How does a small protein hold on to a surface that is greasy in one place and charged in the next? That is the problem this site poses. The target is elongation factor Ts from bacteria, and the binder is a minibinder of 74 residues folded into three helices. The target offers small and medium oily side chains on its helices, and around them stand acids, arginines and lysines. Oily surface wants to be covered by oily surface, while a charge wants either water or a partner of opposite sign. A binder has to satisfy both demands at once. Everything here is computed, structures and outcomes alike; no binder was made or tested, so each effect on binding is a prediction.

The target sequence: MVKELRERTQAGMLDCKKALKETDGDMDKAIAFLRKKGLSKAAKKAGRAATEGAVVSYIHGGRVGVLLEVNCETDFAAKNDAFQEFCRDIALQIAAMNPAAVRREEMDSEAVEKERAILREKALNDGKPEKIVDRIVDGQINKFYSENVLLEQKFVKADKKTVEEVLKETVATIGENVQIRRFTRYELGDGLEKKEENFAEEVAKQIANA
The starting binder: QNYDSSSEENAEDLFFLLARLIRVYKKSKNKDERKRLLELMEEVMEKLKKSANENEEVQKILKYAQRRLKDIKQ

Backbone model:
């Protein structure tokens, strides 16, 4: 029981023994005791034993599909309502906002370079002095990151918070390291060439039916 | 699960339509098309406002949508 409690909570061995002693060997009460005492380790150390979690899916209207992996430290946390709600909300965020990567470091460097070049040409064509163009582009590239990096996006269900801020709140609530590991998003027709005919009419019909 | 799942599902549908409209608007160079897309965005916002009156989760979606629309009009 002590070994199992330690594996579930990542608390120290002595703390697990104390928790089981205080709760008469009741595993669920021992887990709650450790959480109340603040003895579960939050992962200040990235990558520590965060191999549990969930794979979740989200399909919107047969048009958009998302698969998402979110990790935590224990299977107990993975079953927590706050964790499950977070996973669903992140899958919705991905479906709606189409991020390119979870974190800035994972952005395709060619895509970032192309965006910088576009922004530079636009600034020069707008008549901006070459001396200040790079500073303008640096500021504008941060907006590009804020739109395309999941963790830096504004969270749909919390107007003034980023996804990263909501993740940190979830970590605080659960008391474990929680990491958004990866996602895949499909949207019907992506990568296919389509005429733009009737887009506005198609959307107008969907609005009317909504 | 929510008490009024049809209202939240409807708000999510409207928000996805808004997201599509914004993406096409950002790529469009045609003034008439951009004007039409903005009109559709306003229609979506009207429906979201009606849905938000009685649902706190929809109110969160509406606030995000309002901020998003303000940003693209700049």

Where does the starting binder touch? Its helix 1 does most of the work. Binder F16 lies against the target's Y58, H60, L92, A95 and A96, while binder L17, L21 and V24 cover the target's Q206, I207, V203 and F199. Around them, binder E12 and D13 hydrogen-bond to target Y58 and H60, and binder R23 pairs with target E187. Helix 2 adds L37, L40 and V44 over the oily patch, and helix 3 brings Y64 and R67 to the target's loops. Each step below changes the best design so far, which we call the current lead.

Take binder position 47, on helix 2. Is the substitution K47E favourable or unfavourable for binding? Neither; it is predicted to be neutral, and the current lead stays. K47 lies along the target's I207, and its side chain hydrogen-bonds to the backbone of A210. E47 keeps only a loose touch on both. Meanwhile binder L17 and L40 gain contact with target V203, and L21 with F199. Perhaps those oily gains offset what the shorter, acidic side chain gives up.

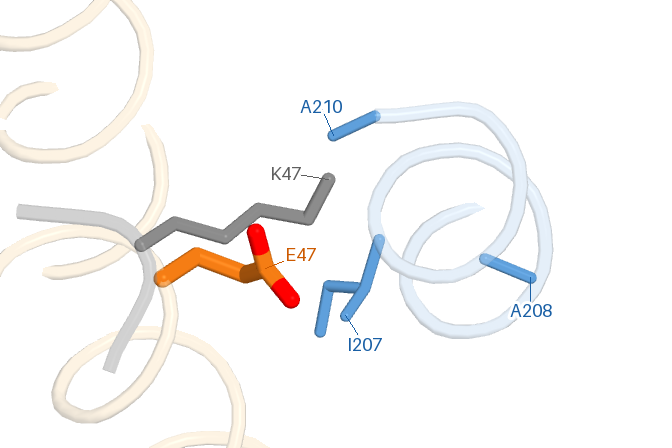
K47E on the binder, with the old side chain in gray, the new one in orange and the target's I207, A208 and A210 in blue. Throughout, dashed lines are the polar contacts of just the one model drawn; some don't hold up in repeat predictions, and the text doesn't count them.

Now helix 3, at position 61. With respect to the target, is the I61L variant predicted to be an improvement on the current lead? Yes, an improvement, and L61 is carried forward. Yet the contacts say little about why. Isoleucine and leucine are equally oily and differ only in shape, and both just graze the target's V156. The one listed gain is next door, where binder Y64 now rests against target D159. That is too little to explain the result.

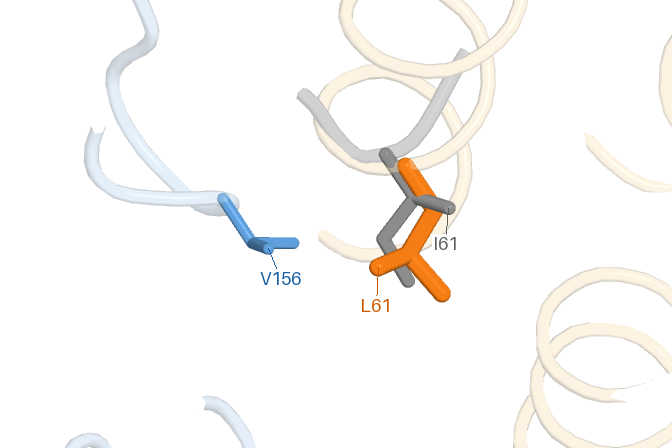
I61L on the binder, beside the target's V156.

One residue earlier on the same helix sits K60. Would the K60W variant be preferred over the current lead for engaging the target? No, the current lead is predicted to bind better, and it stays. This may surprise you, because W60 touches more than K60 did: it keeps target K157 and adds L92 and V156. But look at the neighbours. Binder E12 loses its hydrogen bond to Y58, R23 loses its bond to the backbone of A96, and E57 loses its salt bridge with K157. The likely lesson is that a bulky ring can cost more in polar partners than it earns in contact.

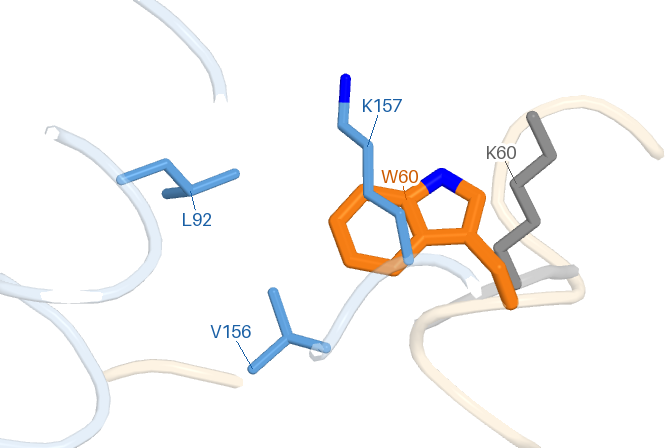
K60W on the binder, with the target's L92, V156 and K157.

Back to helix 1. Is the substitution L14I favourable or unfavourable? Neither, by prediction, so the current lead is unchanged. L14 sits at the edge, against target A210, and I14 has no steady contact with the target at all. Binder K47 takes up the contact with A210, while L40 lets go of I207. Two oily side chains of the same size are being exchanged at a marginal spot, which probably explains why so little changes.

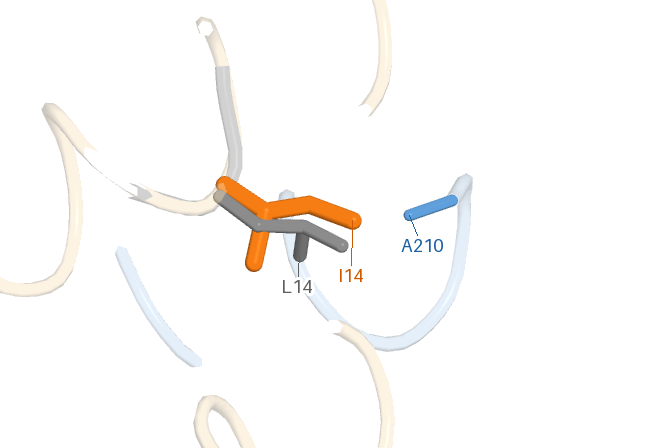
L14I on the binder, near the target's A210.

What about E12, which hydrogen-bonds to target Y58? Would the E12N variant be predicted to improve on the current lead? No, the two come out roughly equal, and the lead stays. N12 is shorter and uncharged, and it only brushes Y58, L92 and K157. The whole pose shifts. Binder D13 now makes the hydrogen bond to Y58, and F15 moves from A96 to L92 and K157. R23 loses its bond to the backbone of A96, but R20 also moves away from the like-charged R63. Gains and losses seem to cancel.

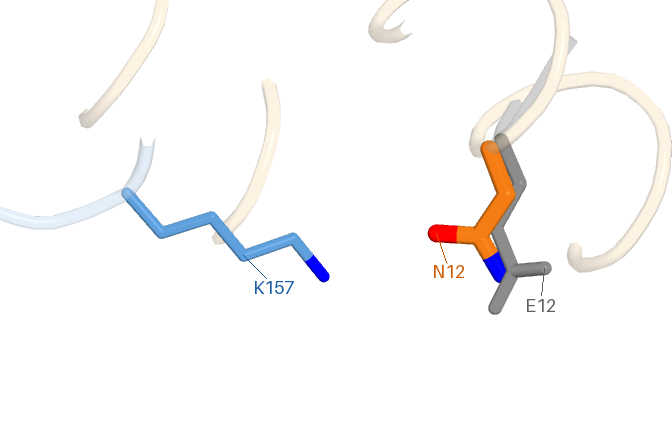
E12N, with the old binder laid onto the new pose and the target's K157 drawn.

Consider the very first residue, in a loose end. Would Q1S be preferred over the current lead for engaging the target? No; neither is predicted to bind better, and the lead stands. Q1 barely reaches target R88, and S1 reaches nothing steadily. A side chain that hardly meets the target has little to lose when it is shortened.

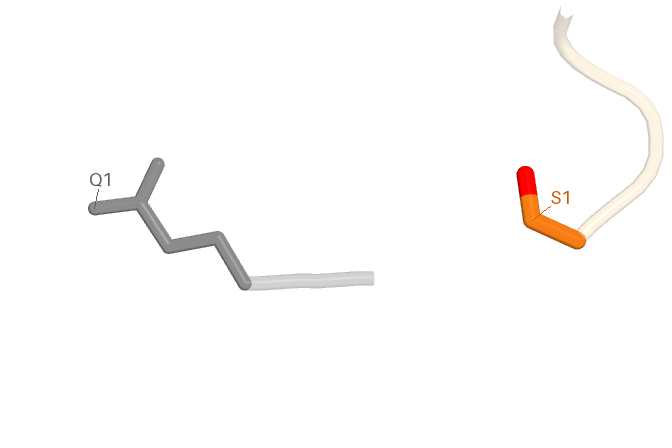
Q1S, with the old binder laid onto the new pose and no target residue close enough to draw.

Here two substitutions come together: V24W on helix 1 and K60G on helix 3. Is the pair favourable or unfavourable? Unfavourable, by prediction, and it is not carried forward. W24 keeps V24's contact with target F199 and adds E196. G60, with no side chain, loses the packing that K60 had on target K157, and binder E57 again loses its salt bridge with that lysine. The lost contacts lie on the helix 3 side, but the pair is tested only as a pair, so neither change can be blamed alone.

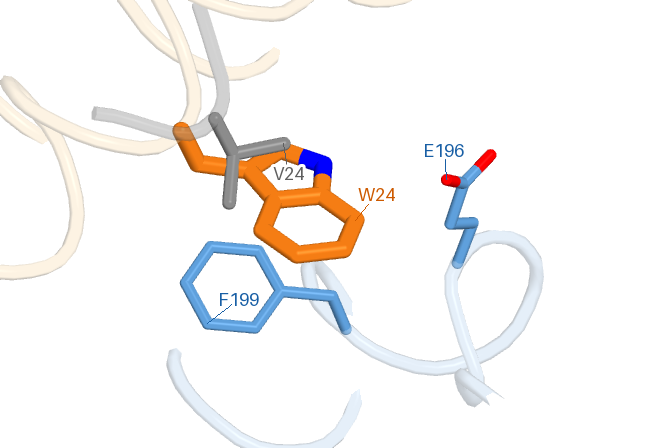
V24W, from the variant that also carries K60G, with the target's E196 and F199.

Next, K63 on helix 3, which lies close to the acid D159 of the target. Is the K63V variant predicted to be an improvement on the current lead? No, roughly equal, and the lead remains. On paper a lysine near an aspartate should be worth keeping. Here, though, both K63 and V63 touch D159 only lightly, so the charge may have little to contribute. Elsewhere, binder Y64 gains a hydrogen bond to the backbone of K154, and R23 loses its own to the backbone of A96.

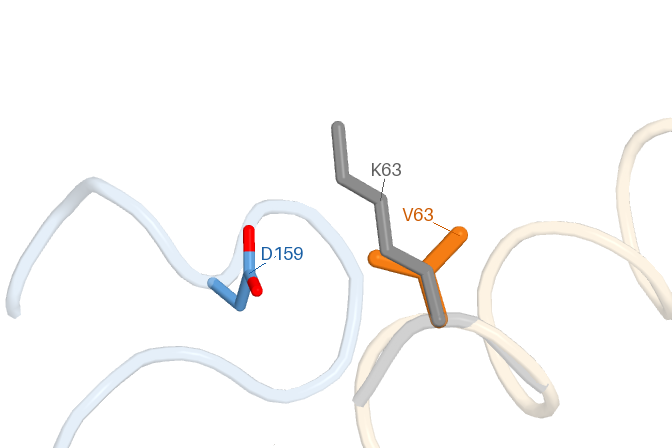
K63V on the binder, near the target's D159.

We return to position 47, where glutamate made no difference. Would the K47L variant be preferred over the current lead? Yes, it is predicted to bind better, and L47 joins the lead. K47 lay along target I207, and L47 does the same, though binder L40 gives up its own contact there. The probable reason is simple: a leucine offers oil to oil, with no charge to keep in water.

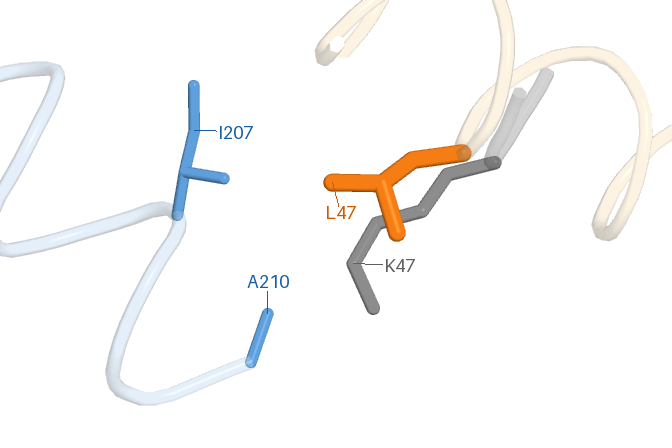
K47L on the binder, with the target's I207 and A210.

Two residues earlier is M45, which has no steady contact with the target. Is M45L favourable or unfavourable? Favourable, by prediction, and L45 is carried forward. The new leucine doesn't reach the target either. What does appear is a salt bridge between binder R36 and target E201, a sensible pairing of opposite charges. Whether it accounts for the gain, the contacts can't say.

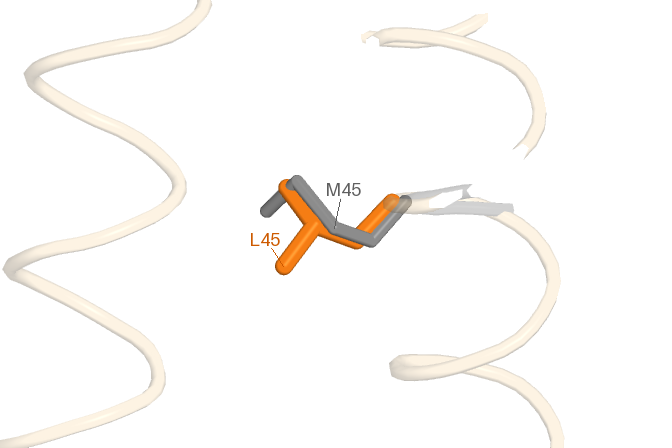
M45L on the binder, with no target residue close enough to draw.

Position 60 comes up again, this time as K60M. Is it predicted to be an improvement on the current lead? No, a step backward, so K60 stays. You might expect relief from removing a positive charge beside target K157, and M60 still packs on that residue. But the new salt bridge from binder R36 to E201 is gone, and R67 loses its contact with K160. The loss of R36's partner may be part of the cost, though the contact at position 60 itself explains nothing.

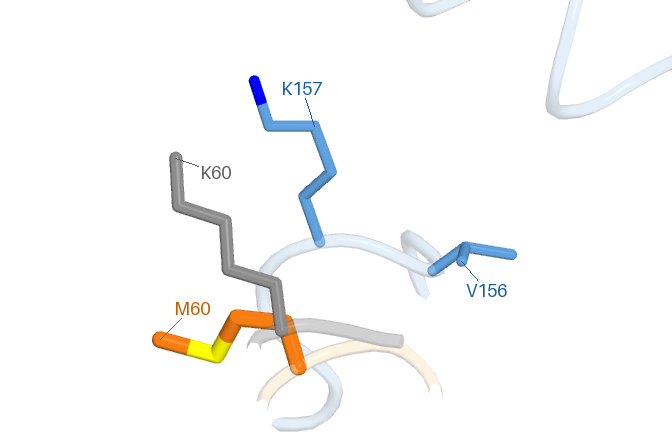
K60M on the binder, with the target's V156 and K157.

Now the centre of helix 1, where the large ring of F16 lies over target Y58, H60, A95 and A96. Would the F16M variant be preferred over the current lead? Yes, it is predicted to bind better, and M16 becomes part of the lead. M16 keeps H60, A95 and A96, and exchanges Y58 for V64. Binder E12 now packs on Y58, and A19 on A96. A slimmer, flexible side chain probably leaves its neighbours more room to approach.

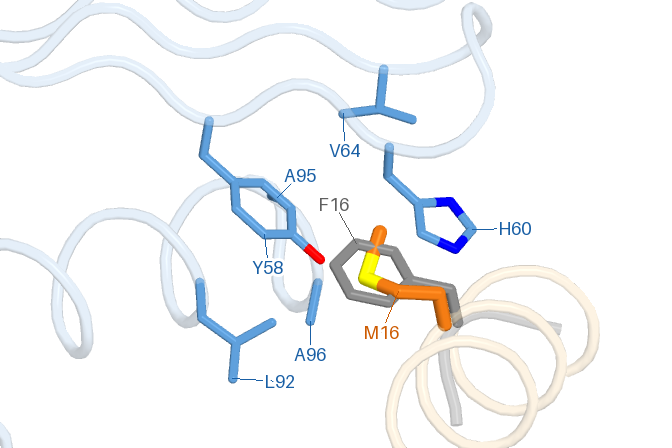
F16M on the binder, with the target's Y58, H60, V64, L92, A95 and A96.

Beside it, D13 hydrogen-bonds to target H60. Is D13F favourable or unfavourable? Strongly unfavourable, by prediction, and D13 is kept. F13 certainly finds contact, with Y58, H60, A95 and A96. But the pose shifts, E12 loses both its hydrogen bond and its packing on Y58, and F15 leaves A96. E12 also ends up near the target's D89, acid against acid. The added ring seems to displace an arrangement that was already working.

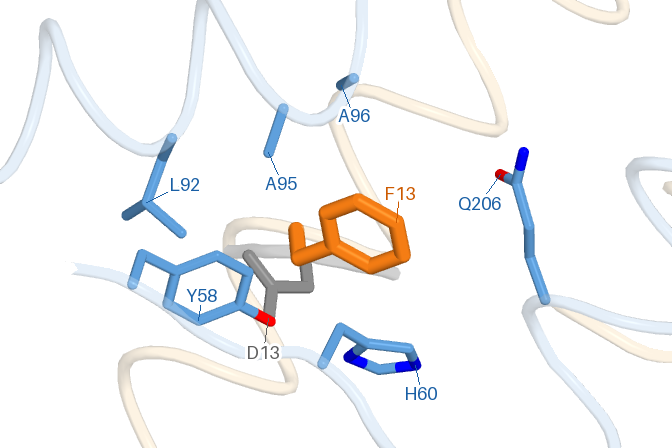
D13F, with the old binder laid onto the new pose and the target's Y58, H60, L92, A95, A96 and Q206.

Further along helix 1, L21 packs on target F199 and V203. Is the L21D variant predicted to be an improvement on the current lead? No, a large step backward, and L21 stays. D21 keeps V203 but loses F199. Binder R20 does gain a salt bridge with target E187, and D13 packs on H60, yet these don't rescue the design. A charged acid set against an oily patch most likely pays heavily for leaving water.

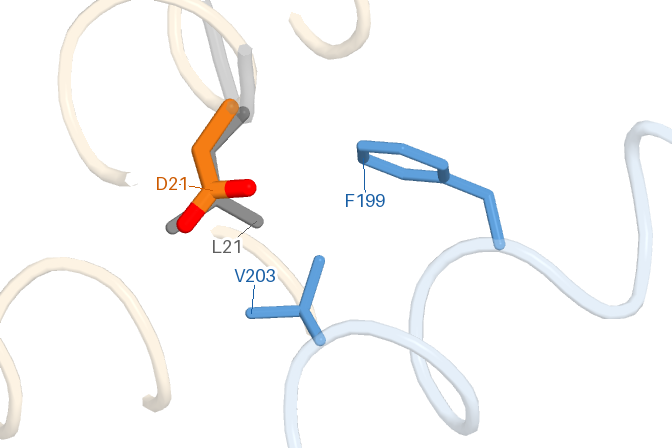
L21D on the binder, with the target's F199 and V203.

What of R23, which has several jobs at once? Would the R23Y variant be preferred over the current lead? No, the current lead is predicted to bind far better, and it stays. R23 bonds to the backbone of target A96 and forms a salt bridge with E187, despite the like-charged R185 nearby. Y23 packs on M97 instead and makes neither of those polar contacts. An uncharged ring can't replace the salt bridge, which is probably much of the loss.

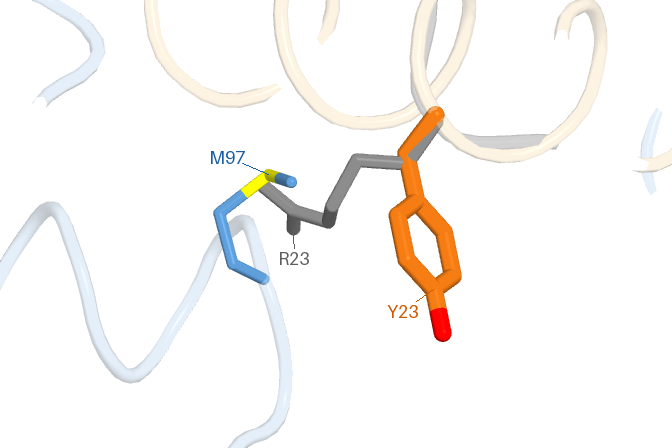
R23Y, with the old binder laid onto the new pose and the target's M97.

Another pair: Q1E at the loose end and L61E on helix 3. Is it favourable or unfavourable? Strongly unfavourable, by prediction, and the lead is unchanged. Residue 1 has no steady contact before or after. L61 packs on target V156 and K157, whereas E61 keeps only K157, and binder M16 loses V64. The contacts point towards the acid at 61, which leaves the oily V156 uncovered, but no variant here separates the two changes.

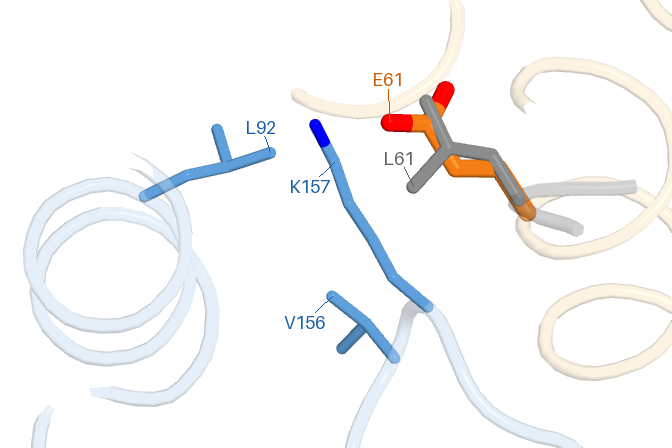
L61E, from the variant that also carries Q1E, with the target's L92, V156 and K157.

One more pair: E12L on helix 1 and Y64F on helix 3. Is this variant predicted to be an improvement on the current lead? Yes, an improvement, and both substitutions are carried forward. L12 gives up E12's hydrogen bond to target Y58 and packs on H60 and L92. F64 keeps every contact of Y64: M97, K154, F155, V156 and D159. Binder R68 gains M97, while F15, M16 and R67 each lose a contact. More oil against an oily surface is a plausible reason, but the credit belongs to the pair.

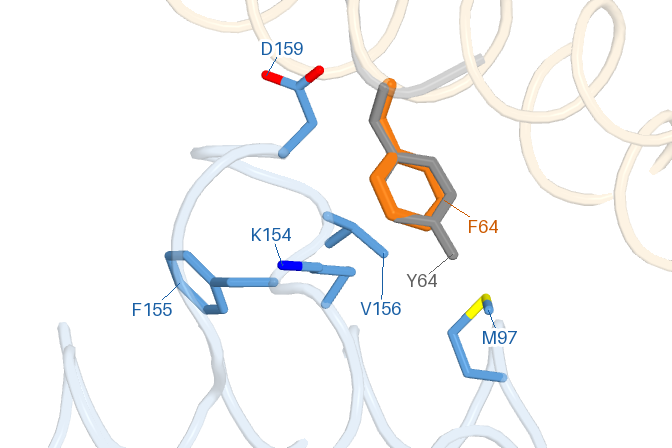
Y64F, from the variant that also carries E12L, with the target's M97, K154, F155, V156 and D159.

So which design do we end with? The one just reached, carrying E12L, F16M, M45L, K47L, I61L and Y64F, and predicted to bind far better than the start.

The final binder: QNYDSSSEENALDLFMLLARLIRVYKKSKNKDERKRLLELMEEVLELLKKSANENEEVQKLLKFAQRRLKDIKQ

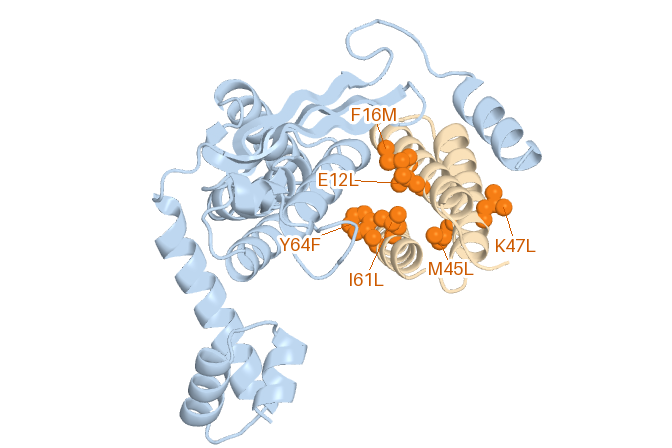
The whole final complex, target in pale blue and binder in pale orange, with the side chains that differ from the start as orange spheres.

What, then, does this target want from a binder? The predictions favor oily, unbranched or modestly sized side chains over its helices. Leucine at 21 covers F199 and V203, and aspartate there is costly. Leucine at 47 suits I207 better than lysine does, while glutamate gains nothing. Methionine at 16 does better than phenylalanine over H60 and the small alanines. On helix 3, leucine at 61 is favored over isoleucine, and glutamate there looks harmful, though it was tried only alongside Q1E. Leucine at 12 and phenylalanine at 64 look good together, with their shares unknown.

The polar anchors matter just as much. The predictions favor keeping aspartate at 13 for H60, and arginine at 23 for E187 and the backbone of A96. Lysine at 60 is best left alone: tryptophan and methionine both do worse, and so does glycine in company with V24W. Leucine at 45 helps without touching the target, for reasons the contacts don't show. Positions 1, 14 and 63 tolerate the single changes tried. Above all, avoid placing an acid on the oily patch, and don't trade a working polar contact for a large ring merely because the ring touches more.